# A nanobody against a BON domain-containing protein from Noviherbaspirillum

Target sequence: MKKLVYPVMLACTLLAAGCGTFGGDRKDGDNRTAGAVVDDALITSKVKAALLKDPDISGFKINVDTAKGVVSLKGEVKTLALRRKAESIASGVEGVRKVDNQLIITG

Starting nanobody, numbered sequentially like the target: EVQLVESGGGLVQAGGSLRLFCAASGFTESDEVDAWLRQAPGKRREWVALIINEELIDYADSVKDRFTISRDNAKNTVSLQMNSLKPEDTAIYFCARFSAYDSALWGQGTQVTVSS

A model of the two together, with the target as the first chain:
């Protein structure tokens, strides 16, 4: 018998036991209105648009992918502040559940 | 190889109008996000307008109701209609396209100068 358990590490925050338990009615698309599955492509486009709007970030080559509301940022930026700014911008986009920040700081 | 080429810039009097065009100079099928940005002398580059597909359009507050972005898929072009131009609109205007496979592509820019 196979037991499916969501990683407790996603819920190792103060709300882990209440939020991250597998088997709820809610899936990772739940906090969105209509079009959650289609919205990954739209979320990607909206994150790309938000990054283009920022004069500090738009000059860096950043790849954006979204799967089930999780936005992945890949590429290189010069500073920790820029890395944090890119994450903050992406996390502010409608439909984003969390940001997987894989940006590398080059100095 | 795909390149973006801006055209339509020039000198115009305050209150006048200008239409910019952005065309791909090679083969492309990507149109995920199209945008116009501008950079005035001594200032940072700022976004002006963007379009996702043909439906989701957004404008910077400073140009709202004066500028209109549009896309012609048959010609693979994006245009920016600029009305009621002000000296503060003077800048180099860039088009950008952010596709699924590549980072953003940028044109070389076209100068717009609005005389008072």

All structures and binding outcomes here came from computation rather than measurement.

## F98R+S99T

In the binder's CDR3, F98 lay against target K48 and L52, and S99 made a backbone hydrogen bond to K48. With F98R+S99T applied, binding was predicted to weaken. T99 kept that bond, while R98 retained the packing and hydrogen-bonded to the target backbone at S58, F60 and I62. These bonds may not have repaid the cost of placing a charge against nonpolar surface, though neither substitution was tested alone.

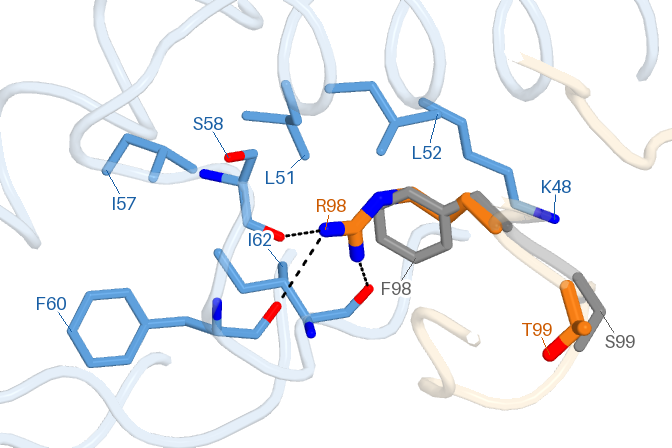
F98R+S99T near target K48, L52, S58, F60 and I62, with old side chains gray, new ones orange and target residues blue. Throughout, dashed lines are the polar contacts of just the one model drawn; the text goes by what most predictions agree on, which may be fewer bonds.

## D102E

CDR3 residue D102 only grazed target N63. The binder bearing D102E performed about like the starting design in the prediction. The longer acid remained just as peripheral, which probably explained the indifference.

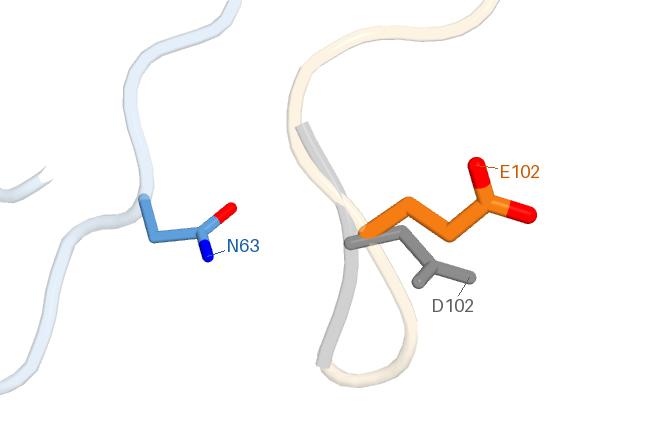
D102E beside target N63.

## L56I

In CDR2, L56 brushed target L42 and K46. The L56I variant was predicted to be about as effective as the starting design. Isoleucine made the same faint contacts, so moving the side chain's branch point apparently mattered little.

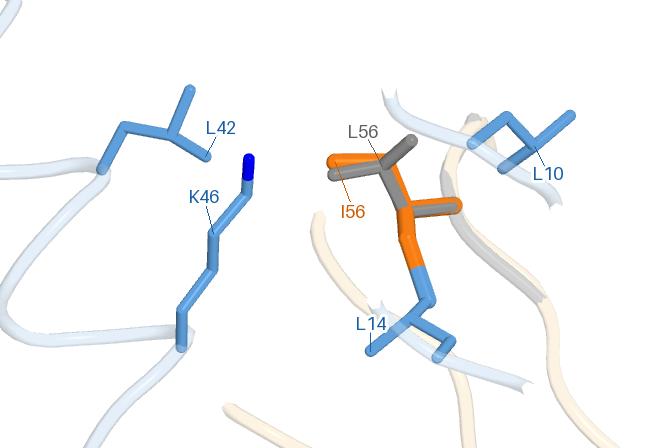
L56I with target L42 and K46.

## V33I

V33 of CDR1 rested on the target helix at S45, A49 and L52. The binder carrying V33I fell short of the starting design in predicted binding. I33 reached K48 but left L52, and binder I52 lost target K46. The extra carbon seemed to disturb an already close fit.

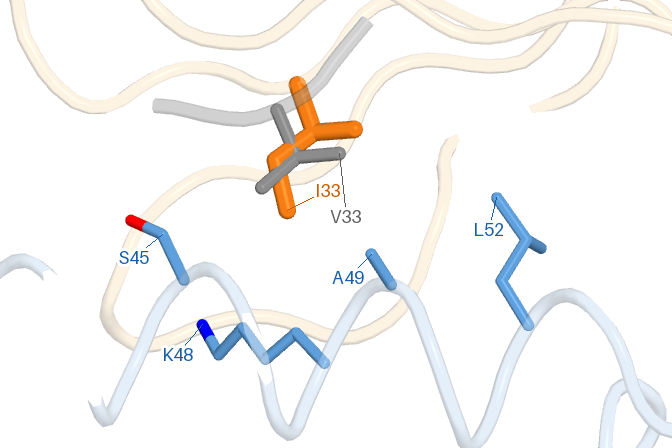
V33I against target S45, K48, A49 and L52.

## I52R+D58G

In CDR2, I52 leaned on target S45 and K46, while D58 formed a salt bridge with K53. The I52R+D58G mutant looked like a large setback in the model, and no reliable binding arrangement emerged. Removing an acid and adding a base both plausibly opposed this lysine-rich helix.

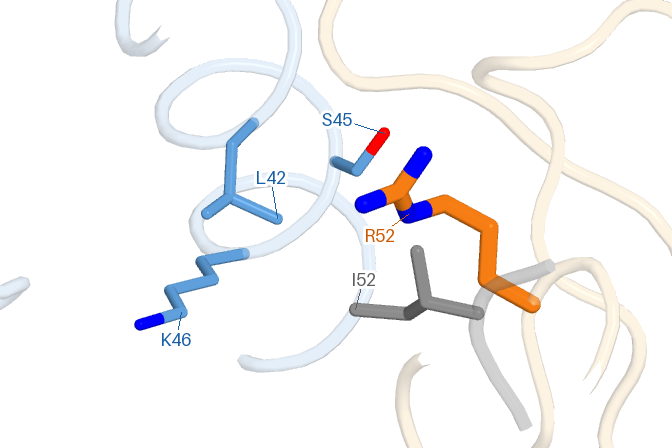
I52R near target L42, S45 and K46, overlaid on the earlier design's pose.

## A35H

A35 of CDR1 made only marginal contact with target L52. Once A35H was introduced, the computed interaction weakened. The binder adopted a different pose, with H35 touching and hydrogen-bonding to target S45. The original arrangement may have had no room for the ring.

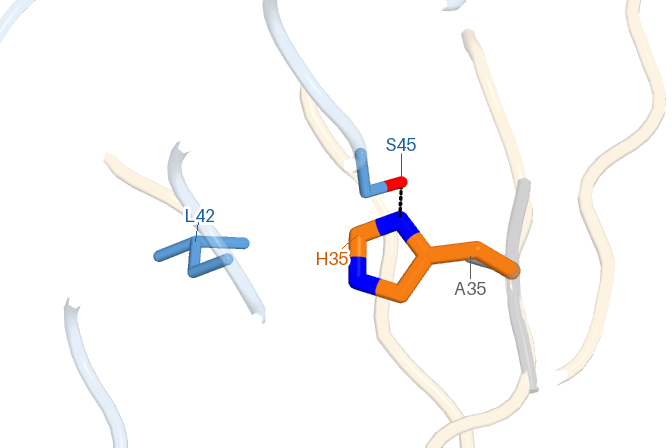
A35H with target L42 and S45 in the new pose.

## L50E+F98M

L50 of CDR2 covered target A49 and K53, and F98 met K48 and L52. The binder bearing L50E+F98M was predicted to underperform the starting design. E50 traded its packing for a salt bridge to K53, while M98 kept the same partners. Binder A100 gained a backbone hydrogen bond to target K48, but binder I52 left S45. The polar gains perhaps failed to replace the lost nonpolar and aromatic surface.

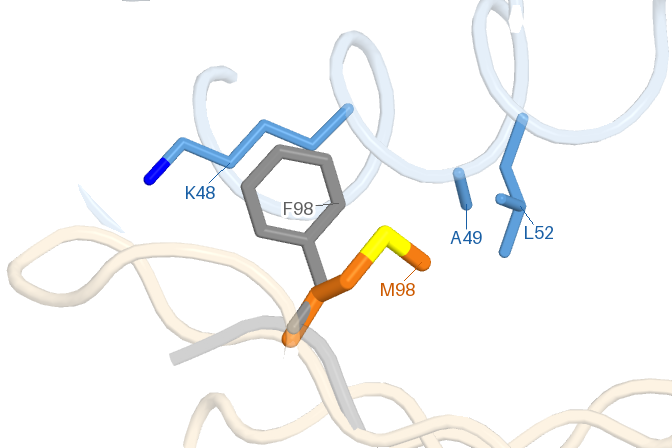
F98M beside target K48, A49 and L52.

## L50R

This step changed only L50, the binder's contact with target A49 and K53. The L50R variant was a far weaker binder by prediction and could not be placed on the target with confidence. Arginine would have brought positive charge beside K53 and crowded a spot that suited leucine.

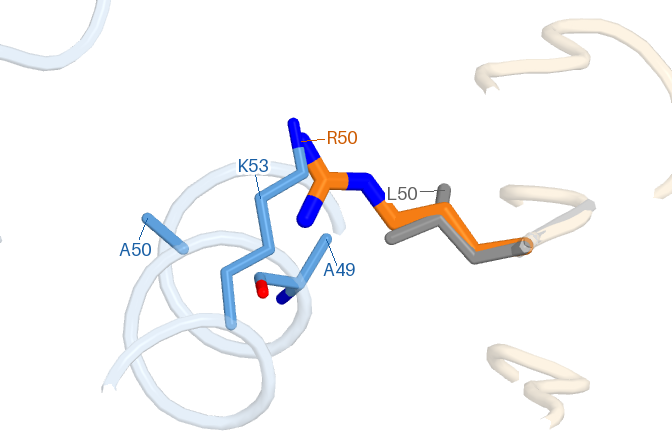
L50R near target A49, A50 and K53, overlaid on the earlier design's pose.

## D58E+S103G

Binder D58 paired with target K53, and S103 of CDR3 lay against K61. Carrying D58E+S103G, the nanobody surpassed the starting design in predicted binding and became the best design so far. E58 preserved the salt bridge and G103 made a backbone hydrogen bond to target N63, although binder I52 lost K46. Glutamate's reach or glycine's flexibility could have helped, but their contributions were not separated.

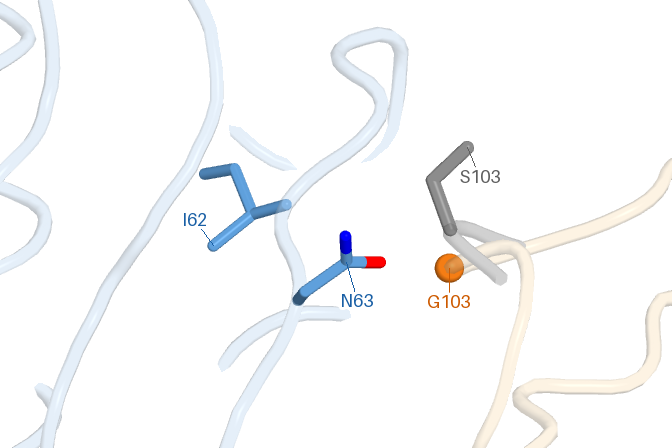
S103G with target I62 and N63.

## F98L+G103I

Binder F98 now nestled among target K48, L51, L52, I62 and V64, while G103 bonded to N63. The F98L+G103I mutant looked like a step backward in the model. The pose shifted, L98 held only K48 and L52, and I103 exchanged the hydrogen bond for contact with I62. Binder I52 regained target K46 as V33 lost L52. Leucine probably underfilled the site, and isoleucine may have stiffened the loop.

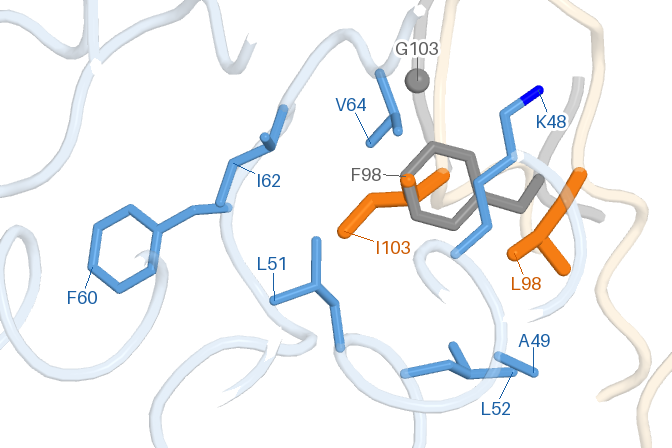
F98L+G103I among target K48, L51, L52, I62 and V64.

## F98W

The same F98, amid target K48, L51, L52, I62 and V64, was next changed alone. With F98W applied, binding was predicted to strengthen, making this the best design so far. W98 engaged K48, L51 and V64, and binder E32 gained packing against K48, though G103 lost its bond to N63. The broader ring likely fitted better between the lysine's carbon chain and the hydrophobic residues, despite having fewer partners.

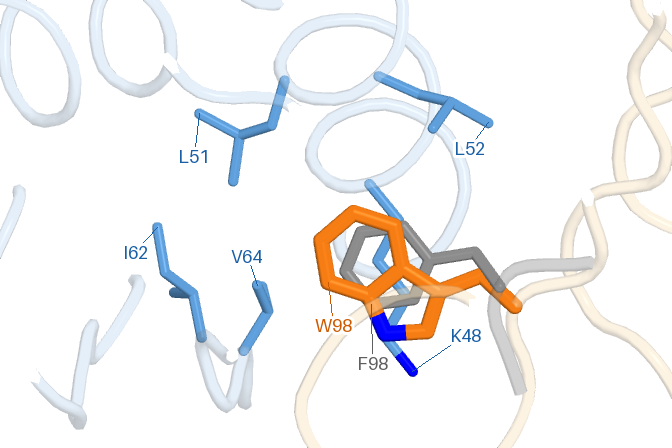
F98W among target K48, L51, L52, I62 and V64.

## A35M+L50W

Binder A35 scarcely reached target L52, while L50 spanned A49 and K53. The binder bearing A35M+L50W was computed to perform far below the best design so far. M35 contacted A49, L52 and K53, W50 kept only A49, and binder L56 gained target L42. However, binder E32 lost both its packing and its salt bridge with K48, and framework R44 left target P55. The added bulk may have pried neighboring contacts apart.

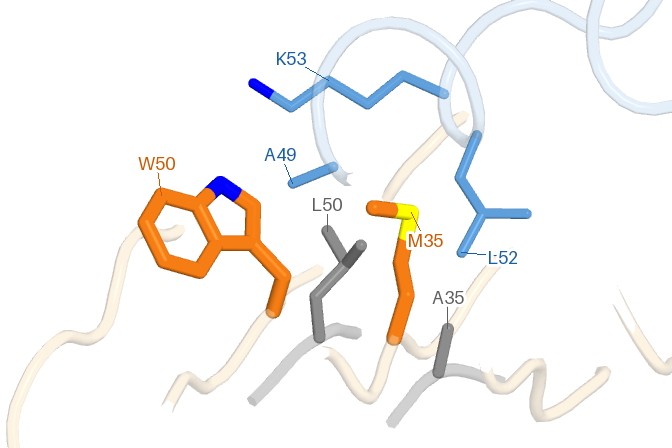
A35M+L50W facing target A49, L52 and K53.

## E32L+L50Y

E32 of CDR1 lay along target K48 and paired with its charge, while L50 covered A49 and K53. As a variant of the best design so far, E32L+L50Y was a weaker predicted binder. Y50 retained leucine's partners, but L32 found no stable contact. Binder I52 also lost target A49, and binder N53 lost its hydrogen bond to S45. Either the missing acid or the larger ring could have been responsible.

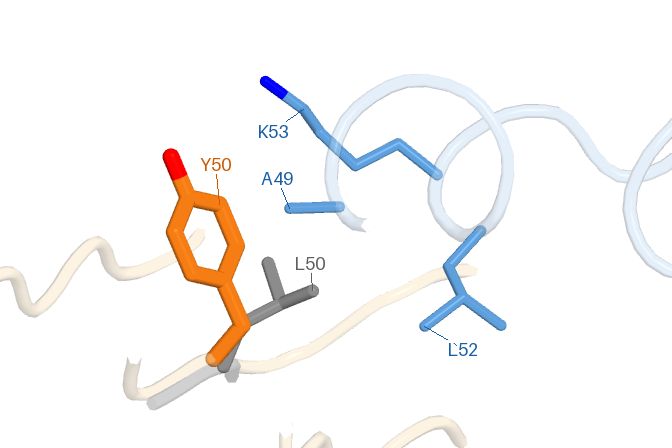
L50Y with target A49, L52 and K53.

## W98V+A100E

In CDR3, W98 engaged target K48, L51 and V64, and A100 skimmed K48. The binder carrying W98V+A100E trailed the best design so far in predicted binding. V98 reached only K48 and L52, and E100 formed no salt bridge. Binder V33 lost target K48, and L50 lost A49. Valine was probably too short to replace the ring.

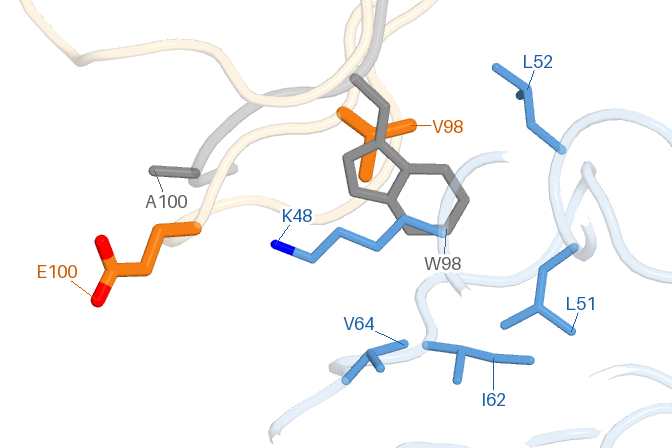
W98V+A100E near target K48, L51, L52 and V64.

## W98L

Binder W98, seated against target K48, L51 and V64, was then replaced alone. The W98L mutant looked like a major loss in the prediction. L98 touched only K48 and L52. Binder L37 gained target L52, but E32 and V33 lost packing on K48, and I52 left S45. The ring therefore seemed to support the surrounding interface, although the contacts did not explain why this loss exceeded that of W98V+A100E.

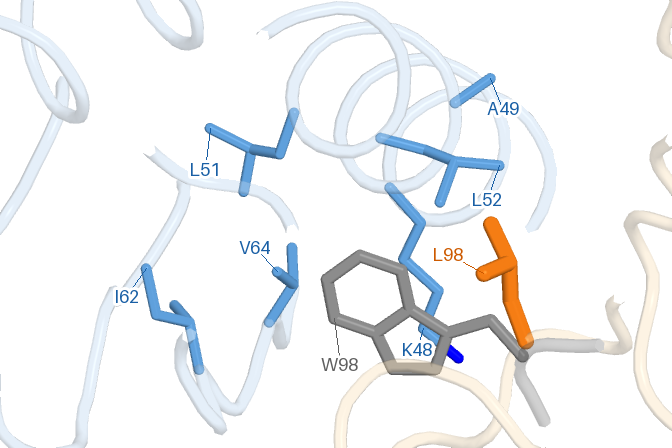
W98L among target K48, L51, L52 and V64.

## E58F+D102N

Binder E58 held the salt bridge to target K53, while D102 lay at the fringe near N63. When E58F+D102N was applied, predicted binding weakened sharply, and no dependable pose was found. Both substitutions removed negative charge, but losing the K53 partner was the likelier cause, given how little D102 touched.

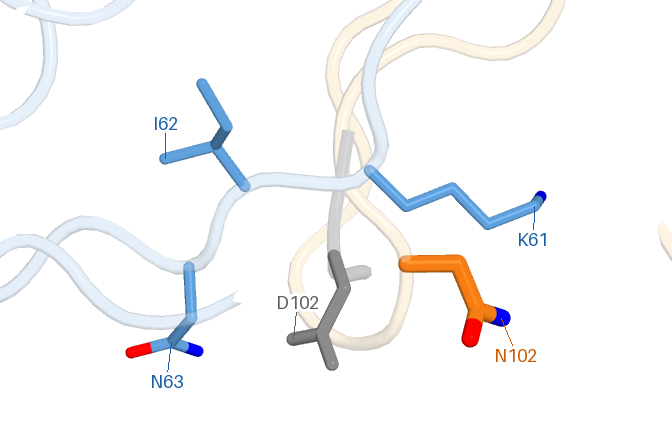
D102N near target K61, I62 and N63, overlaid on the earlier design's pose.

## E58H+G103S

Binder E58 paired with target K53, and G103 lightly touched I62. The binder bearing E58H+G103S was predicted to fall far behind the best design so far. It settled in another pose, with H58 against target K48 and S103 hydrogen-bonded to E94. Since serine at 103 had been compatible with the starting pose, suspicion fell mainly on the lost acid.

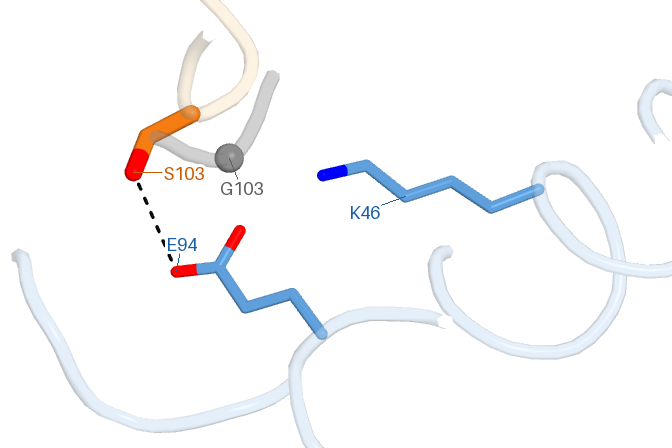
G103S with target K46 and E94 in the new pose.

## The final design

The best design overall carried D58E+F98W+S103G. It was predicted to bind far better than the starting nanobody, with a confidently modelled interface.

Final sequence: EVQLVESGGGLVQAGGSLRLFCAASGFTESDEVDAWLRQAPGKRREWVALIINEELIEYADSVKDRFTISRDNAKNTVSLQMNSLKPEDTAIYFCARWSAYDGALWGQGTQVTVSS

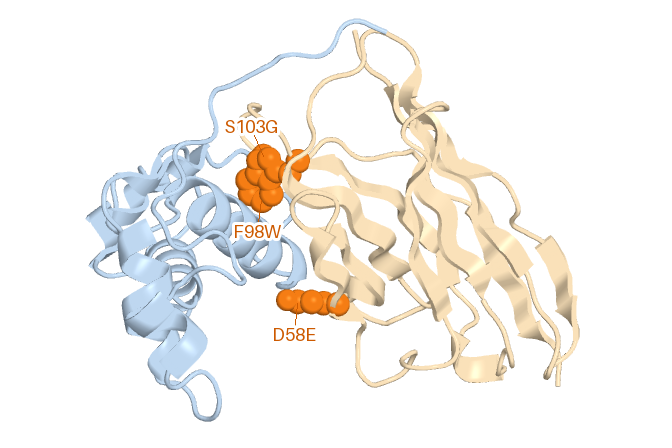
The final complex, with the target pale blue, the binder pale orange and the side chains that differ from the start as orange spheres.

## What the target wants from a binder

The predictions favored nonpolar packing along the target helix from S45 to K53, with acids facing its lysines. Binder position 98 did best with a large aromatic ring, tryptophan above phenylalanine, against target K48, L51 and V64. Position 58 favored an acid for target K53: every variant lacking one fared far worse, though each carried a second substitution. Binder E32 similarly complemented K48.

Modest side chains suited the helix face, namely binder V33, A35, L50 and I52. Glycine at 103 was favored only in combination with E58, while peripheral positions 56 and 102 tolerated conservative changes. The final model also rested on binder S99 and N53 hydrogen-bonding to target K48 and S45, and A96 touching L52. From the framework, W47 met target K53, W106 met L52 and S58, and R44 paired with D56. These contacts were not tested individually.

The predictions argued against positive charge near the target's lysines, extra bulk against the helix, and giving up the ring at 98 or the acid at 58, even in exchange for new hydrogen bonds.